# Shaping a minibinder against an alphaproteobacterial transferase

Our target was a transferase from Alphaproteobacteria, possibly just one domain of it.

Target sequence: MGENSVILEECTVQPYARLGVGTILWSKVHIGHHAQVGDFCFFASFCGIAGNARVGDCTFFGGQSGLVDNLGVGSNCIVGAGTILTENVPDGALAVSRGVRIVPNGARRFARTLLG

Starting binder: GEITAEEIDGMSFEELMKAISKLVRKFKSRKEAEEFHEAFEKAVEDAVDSDDYEKTQKAFKKAIKKFMKAQ

In silico complex, binder last:
């Protein structure tokens, strides 16, 4: 674990994960096994970094955001709150999830399709 | 404390993230830390809607300056 890192309560840092110098984990952040997180990152509450994922230096993750396994986010990135990344993100990017898609009665329609 | 508002305005994003790390290490209480976290996250999220990386960086700076009482 890097020098001057701060880890608040109820965080999980799984085996073989690496955190760089000065990186901040707010409450209830999960850093998966073998994840590689660089220096001076900030993870707001409830962020999840999956196993074998990579995060560069000086990158901000907003609350309840995440990165799925085996993917990477570069350095100097801003990941908006609630954004779950399912693809690689290059250095210097702003990665955000915009709104939600709400389909009225969609669950009933979807169940009908599956059941025939 | 150690960093002035003018110095914050001149920072690159990398410098700003390092400054945030230093600020967080200086909190004396959980309440102070949570106040920072709430204000900081809200300011960033308000700016993220602009889809403008530079505007979002300015929001980071604004949030830090608002929190620092040594200005």
């Amino acid at each position: 674990m890097g020098e001057n890192s701060v880890i608040l309560e109820e965080c999980t840092v799984q085996p073989y994960a690496r955190l760089g110098v000065g990186t901040i984990l707010w409450s209830k952040v999960h850093i998966g096994h073998h994840a590689q997180v660089g220096d001076f990152c900030f993870f707001a509450s409830f962020c999840g970094i999956a196993g074998n994922a990579r995060v560069g230096d000086c990158t901000f993750f907003g609350g309840q955001s995440g990165l799925v396994d085996n993917l990477g986010v570069g350095s100097n990135c801003i990941v908006g709150a609630g954004t779950i990344l399912t693809e690689n993100v290059p250095d210097g990017a702003l990665a955000v999830s915009r709104g939600v898609r709400i389909v009225p009665n969609g669950a009933r329609r979807f169940a009908r399709t599956l059941l025939g | 404390g150690e960093i002035t508002a003018e110095e914050i305005d001149g920072m690159s994003f990398e410098e700003l993230m390092k400054a945030i790390s230093k600020l967080v290490r200086k909190f004396k209480s959980r309440k102070e830390a949570e106040e920072f976290h709430e204000a900081f996250e809200k300011a960033v999220e308000d700016a993220v809607d602009s889809d403008d990386y530079e505007k979002t960086q300015k929001a980071f700076k604004k949030a830090i300056k608002k929190f620092m009482k040594a200005q």

Every structure and outcome you will meet here was computed rather than measured, so take each as a likely but unverified prediction.

## 1. R30T

We began with R30T, and the variant was predicted to perform like its parent, the best design so far. The arginine had made a salt bridge to target E9 and a hydrogen bond to target S27. Threonine kept neither, so those links seemed dispensable. The parent stayed.

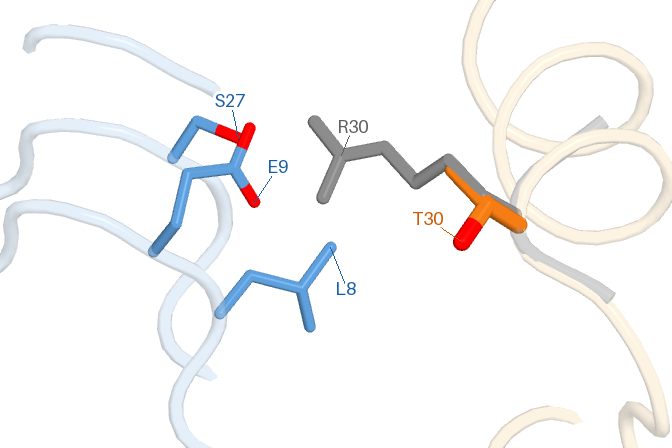
R30T near target L8, E9 and S27, with the old side chain gray, the new one orange and target residues blue. Dashes in these pictures mark polar contacts in a single prediction; the text counts only contacts that most of the models share.

## 2. S21K

For S21K, the model returned severely impaired binding. The serine, in helix 2, had hydrogen-bonded to the backbone of target G22 and rested against target F40. The lysine could not be placed reliably; perhaps a long, charged side chain was too much for this spot. We kept the parent.

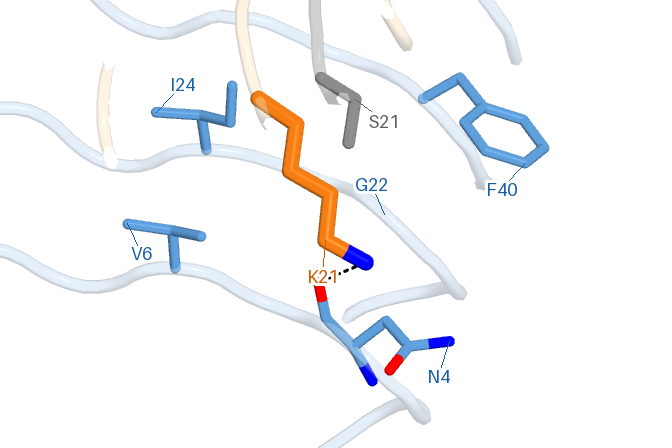
S21K beside target N4, G22 and F40.

## 3. M17W and R25Q

Carrying M17W and R25Q, the binder was expected to bind far worse, and both were dropped. Tryptophan touched target F42, C58 and F60, just as methionine had. Glutamine gained a backbone hydrogen bond to target N4 but lost target V6. Ring bulk may have strained the fit, though we could not separate the two effects.

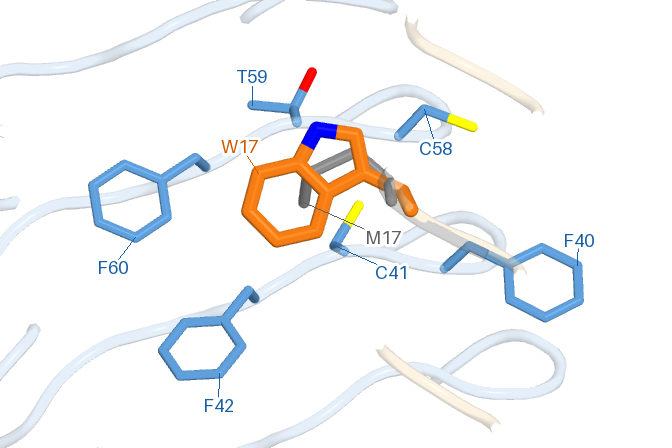
M17W among target F42, C58 and F60.

## 4. V24A and V44I

V24A with V44I was a predicted loss for binding, so the parent stood. Valine 24 had spanned target I24 and W26, whereas alanine reached only I24. Isoleucine 44 still met target F60. Thinner hydrophobic cover was a plausible cause, but neighbouring contacts shifted too.

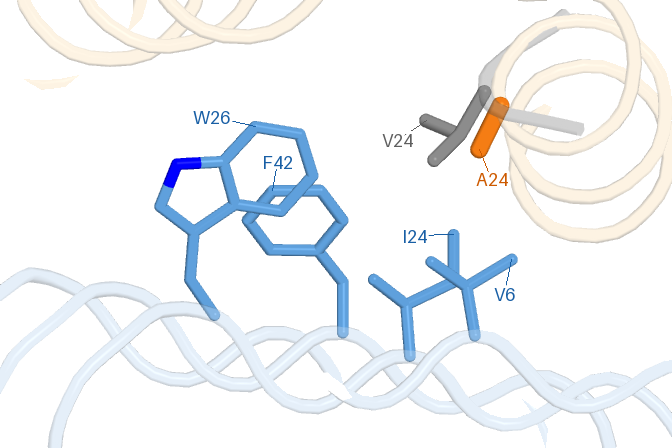
V24A facing target I24 and W26.

## 5. H37G and D51E

Here H37G and D51E kept computed binding steady. Notice how much went: histidine had touched target W26, F42 and A44 and hydrogen-bonded to the S45 backbone, while glycine only grazed W26. Position 51 traded a salt bridge with target R98 for contact with V96. The contacts did not explain this tolerance, and we retained the parent.

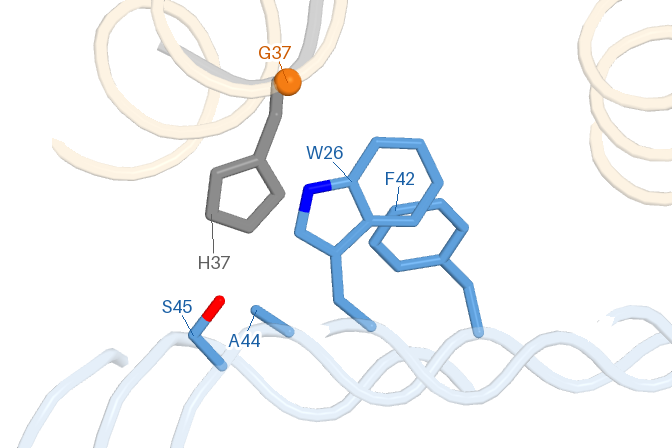
H37G near target W26, F42, A44 and S45.

## 6. S21N and F40M

With S21N and F40M, the variant outperformed its parent in the prediction and took its place. Asparagine kept serine's hydrogen bond to the target G22 backbone and added one to the N4 backbone. Methionine 40 gave up phenylalanine's contacts with target F42 and F60. An amide can both donate and accept hydrogen bonds, which suits exposed loop backbone, but neither substitution was tested alone.

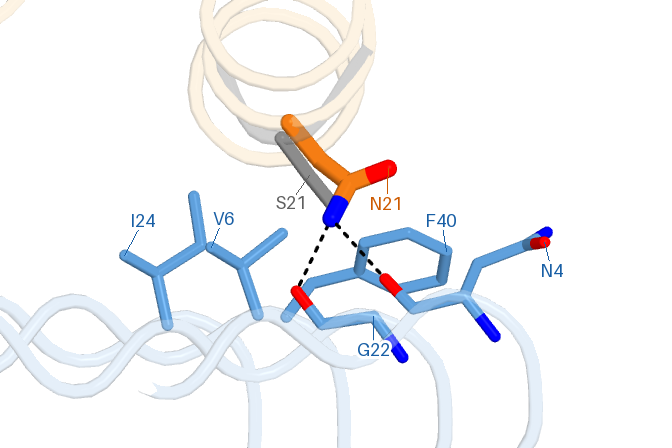
S21N beside target N4, G22 and F40.

## 7. E41N and E54D

The model reported essentially unaltered binding for E41N with E54D. Asparagine preserved glutamate's hydrogen bond to the target G63 backbone while losing touch with A44, suggesting that the charge was optional. Position 54 made no lasting target contact either way. Neither was carried forward.

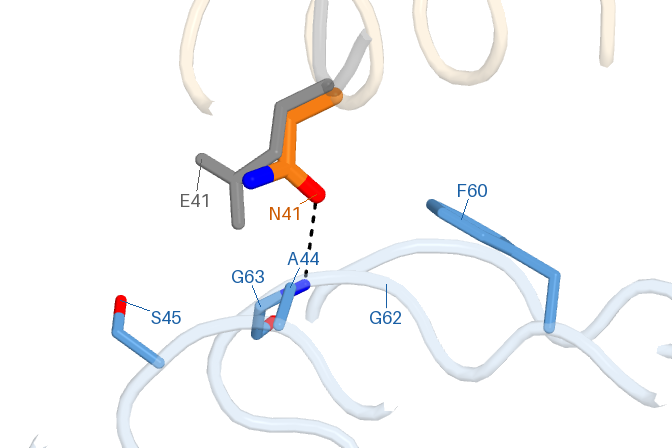
E41N near target A44 and G63.

## 8. R30A and H37Q

Bearing R30A and H37Q, the binder was predicted to bind worse than its parent, which we kept. Alanine lost the salt bridge to target E9. Glutamine hydrogen-bonded to target W26 and S45 but left F42, and binder E45 lost target A81. Both positions had tolerated change before, so the cause remained unclear.

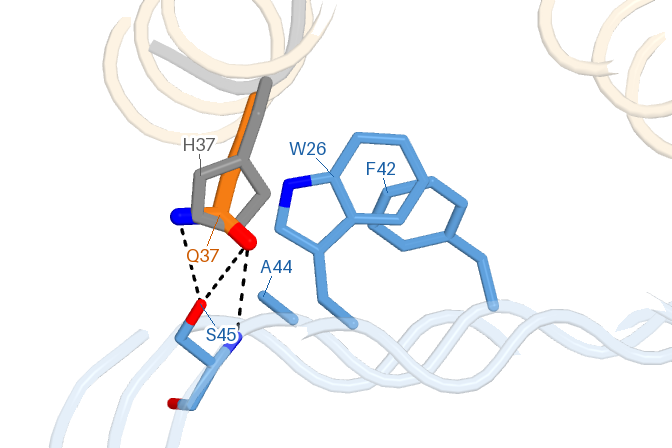
H37Q among target W26, F42, A44 and S45.

## 9. Y53E

Y53E was a computed loss for binding and was discarded. The tyrosine, in helix 4, had lain across target I78, G92, A93 and L94 and hydrogen-bonded to the N76 backbone. Glutamate merely brushed G92. A carboxylate was probably a poor match for this largely nonpolar patch.

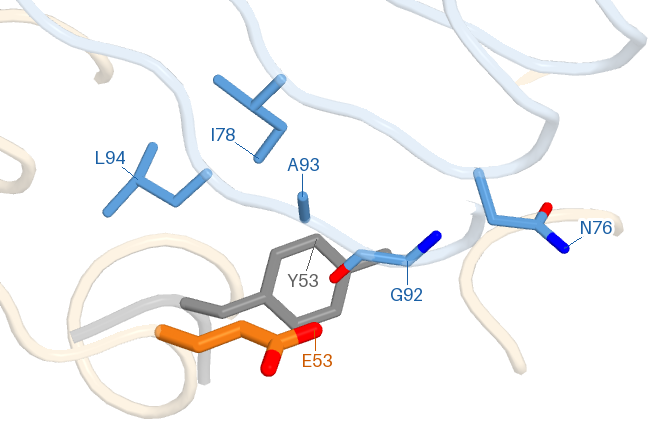
Y53E near target N76, I78, G92, A93 and L94.

## 10. A33M and T56V

Here A33M and T56V raised predicted binding, giving us a new parent. Methionine reached beyond target W26, alanine's only partner, to L8. Valine, which has a methyl where threonine has a hydroxyl, kept target I78 and added L94. Both extended hydrophobic contact, so either or both may have helped.

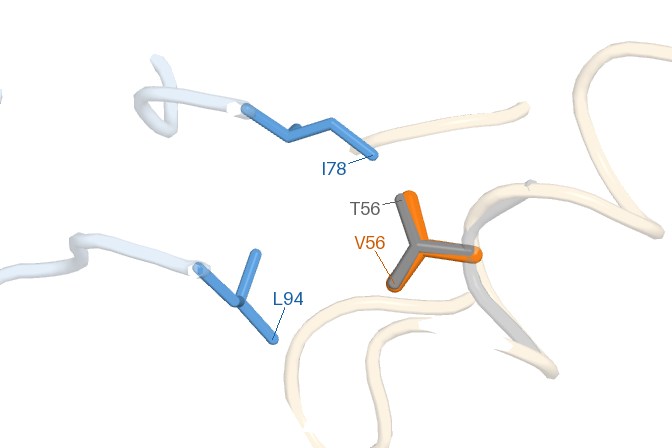
T56V against target I78 and L94.

## 11. F60N

Next came F60N, predicted to underperform the parent by a wide margin. The binder's phenylalanine had nestled against target F60 and I78, and the small, polar asparagine held on to neither. That ring looked like a hydrophobic anchor, and it stayed.

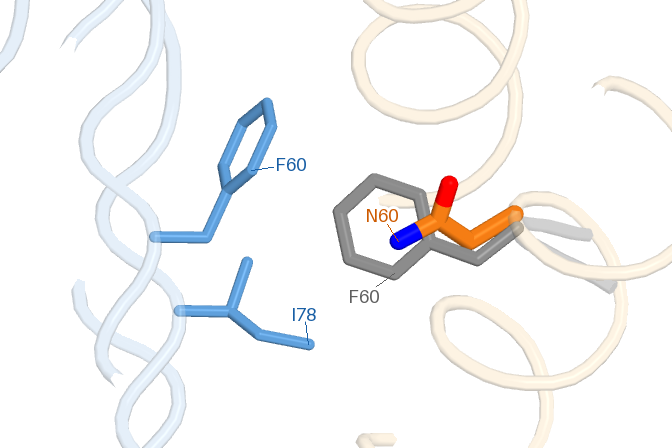
F60N facing target F60 and I78.

## 12. Y53M

For Y53M, modelled binding came out about the same. Methionine lost the hydrogen bond to target N76, yet still covered target I78, A93 and L94 and picked up C77. Compare that with glutamate: nonpolar coverage apparently mattered more than the hydrogen bond. We stayed with tyrosine.

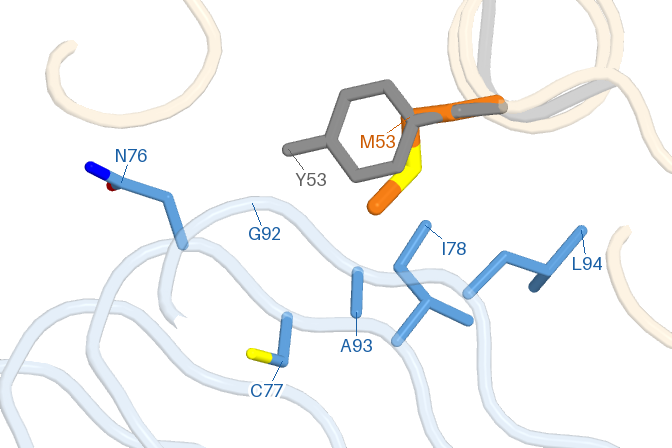
Y53M over target C77, I78, A93 and L94.

## 13. Y53H and V56N

Carrying Y53H and V56N, the binder was expected to bind far worse, and the parent remained. Histidine only skimmed target N76 and G92, and asparagine scarcely reached target I78 and L94. Together, these more polar residues probably left bare the patch that tyrosine and valine had covered.

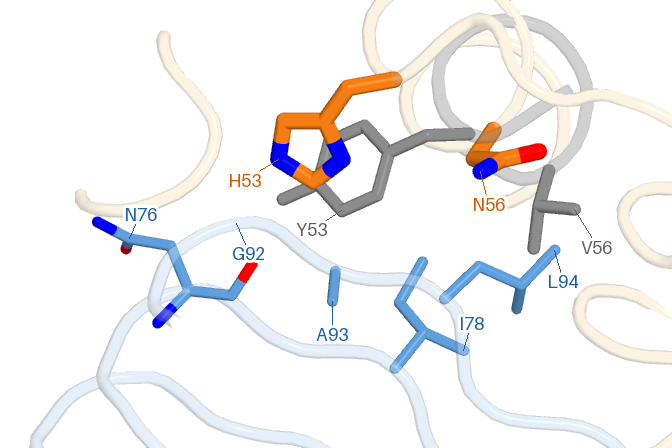
Y53H and V56N near target N76, I78, G92 and L94.

## 14. F36Y

F36Y was a predicted loss for binding and was set aside. The phenylalanine had only lightly touched target F42, and tyrosine made no persistent contact. So small a change hardly explained the result, though the added hydroxyl may have been awkward to accommodate.

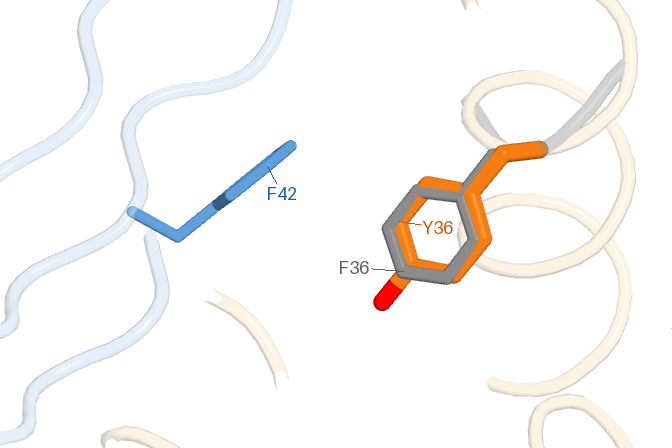
F36Y near target F42.

## 15. N21V and F60W

Here N21V and F60W lowered computed binding, so neither was kept. Valine gained contact with target I24, but its side chain could not replace the hydrogen bonds to target N4 and G22. Tryptophan retained target F60 and I78, while binder M17 lost target F42 and F60. Lost bonds, crowding or both could have been responsible.

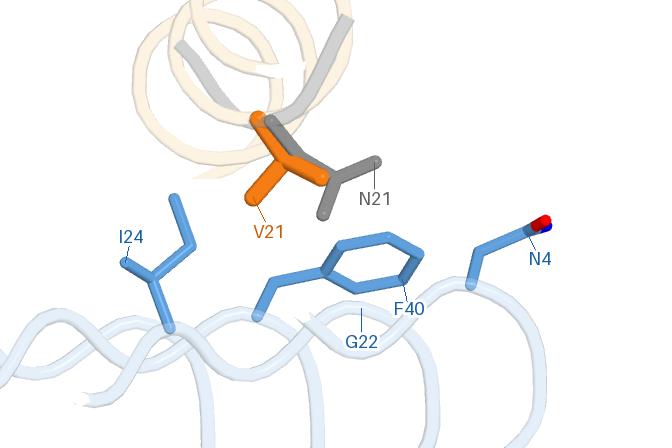
N21V beside target N4, G22, I24 and F40.

## 16. V48Q

We then tried V48Q, which was predicted to outperform the parent and replaced it. Valine, in helix 3, had touched only target V96. Glutamine kept that contact, reached target G80 and hydrogen-bonded to the A81 backbone, as binder E45 let go of A81. Its longer, neutral side chain apparently suited this loop.

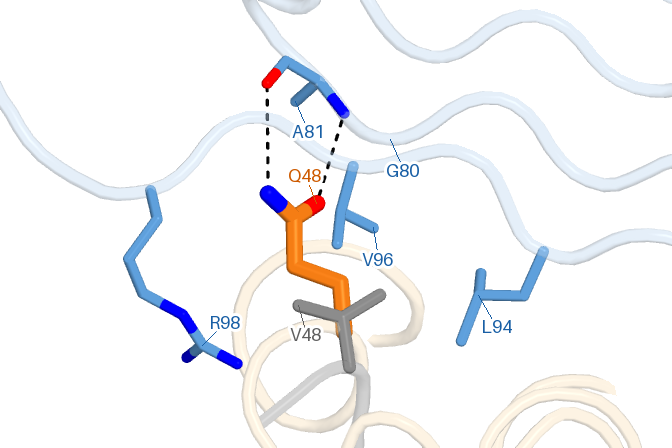
V48Q near target G80, A81 and V96.

## 17. N21K and R25H

The model gave N21K with R25H sharply impaired binding, and the parent held. Lysine still touched target G22 and F40 but lost asparagine's backbone hydrogen bonds. Histidine abandoned arginine's contacts with target N4 and V6. This echoed S21K, although the histidine may have shared the blame.

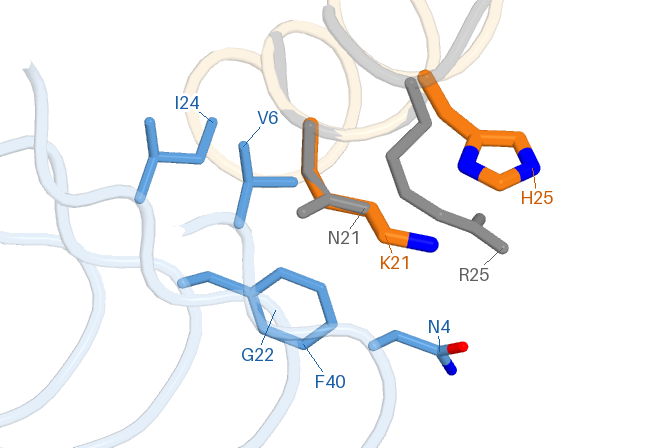
N21K and R25H near target N4, V6, G22 and F40.

## 18. F13M and Y53E

With F13M and Y53E, the binder was predicted to bind far worse, and both were rejected. Methionine kept phenylalanine's partners, target N76 and I78, while glutamate only grazed target G92 and L94. Y53E alone had cost less in an earlier parent, hinting that the ring at position 13 also mattered, without proving it.

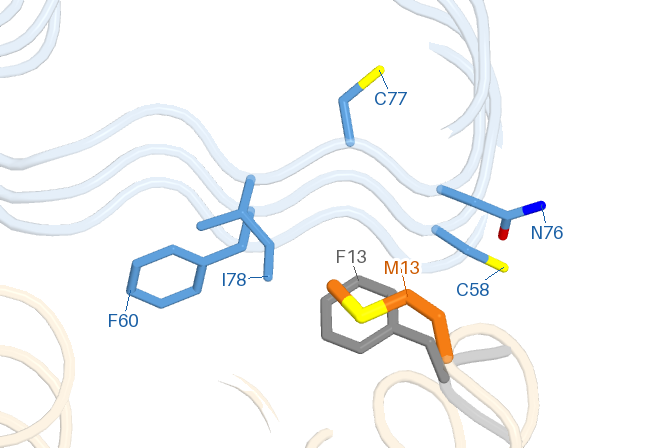
F13M near target N76 and I78.

## What this target wanted

The best design came from variant 16. It carried S21N, A33M, F40M, V48Q and T56V, and was predicted to bind far better than the start, with a confidently modelled interface.

Final binder: GEITAEEIDGMSFEELMKAINKLVRKFKSRKEMEEFHEAMEKAVEDAQDSDDYEKVQKAFKKAIKKFMKAQ

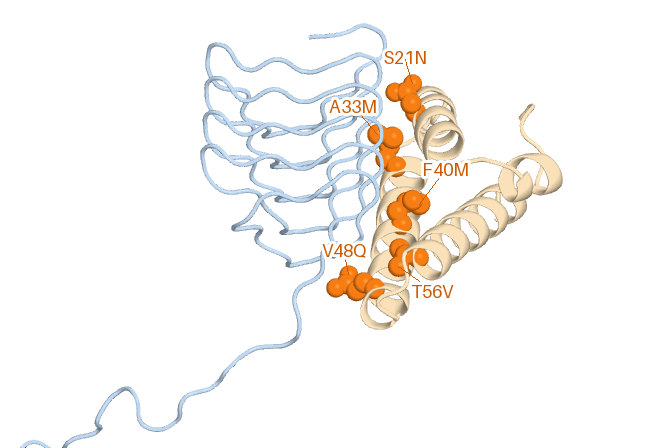
The final complex, with the target pale blue, the binder pale orange and the side chains that differ from the start as orange spheres.

So what should you take home? The predictions favored hydrophobic cover over target F60, I78 and L94, supplied by binder F60, V56 and either tyrosine or methionine at 53, with F13 alongside. They also favored designs with binder M17 against target F42, and binder V24 and M33 around target W26. Where target loops offered backbone, they favored neutral amides: binder N21 at target N4 and G22, and binder Q48 at target A81. Only the glutamine's gain was isolated.

The predictions disfavored lysine at binder position 21, tyrosine at 36, glutamate at 53 and asparagine at 60. Tryptophan at 17 or 60 and the polar pair at 53 and 56 also fared poorly, though only in paired substitutions. The salt bridges to target E9 and R98 appeared to matter little.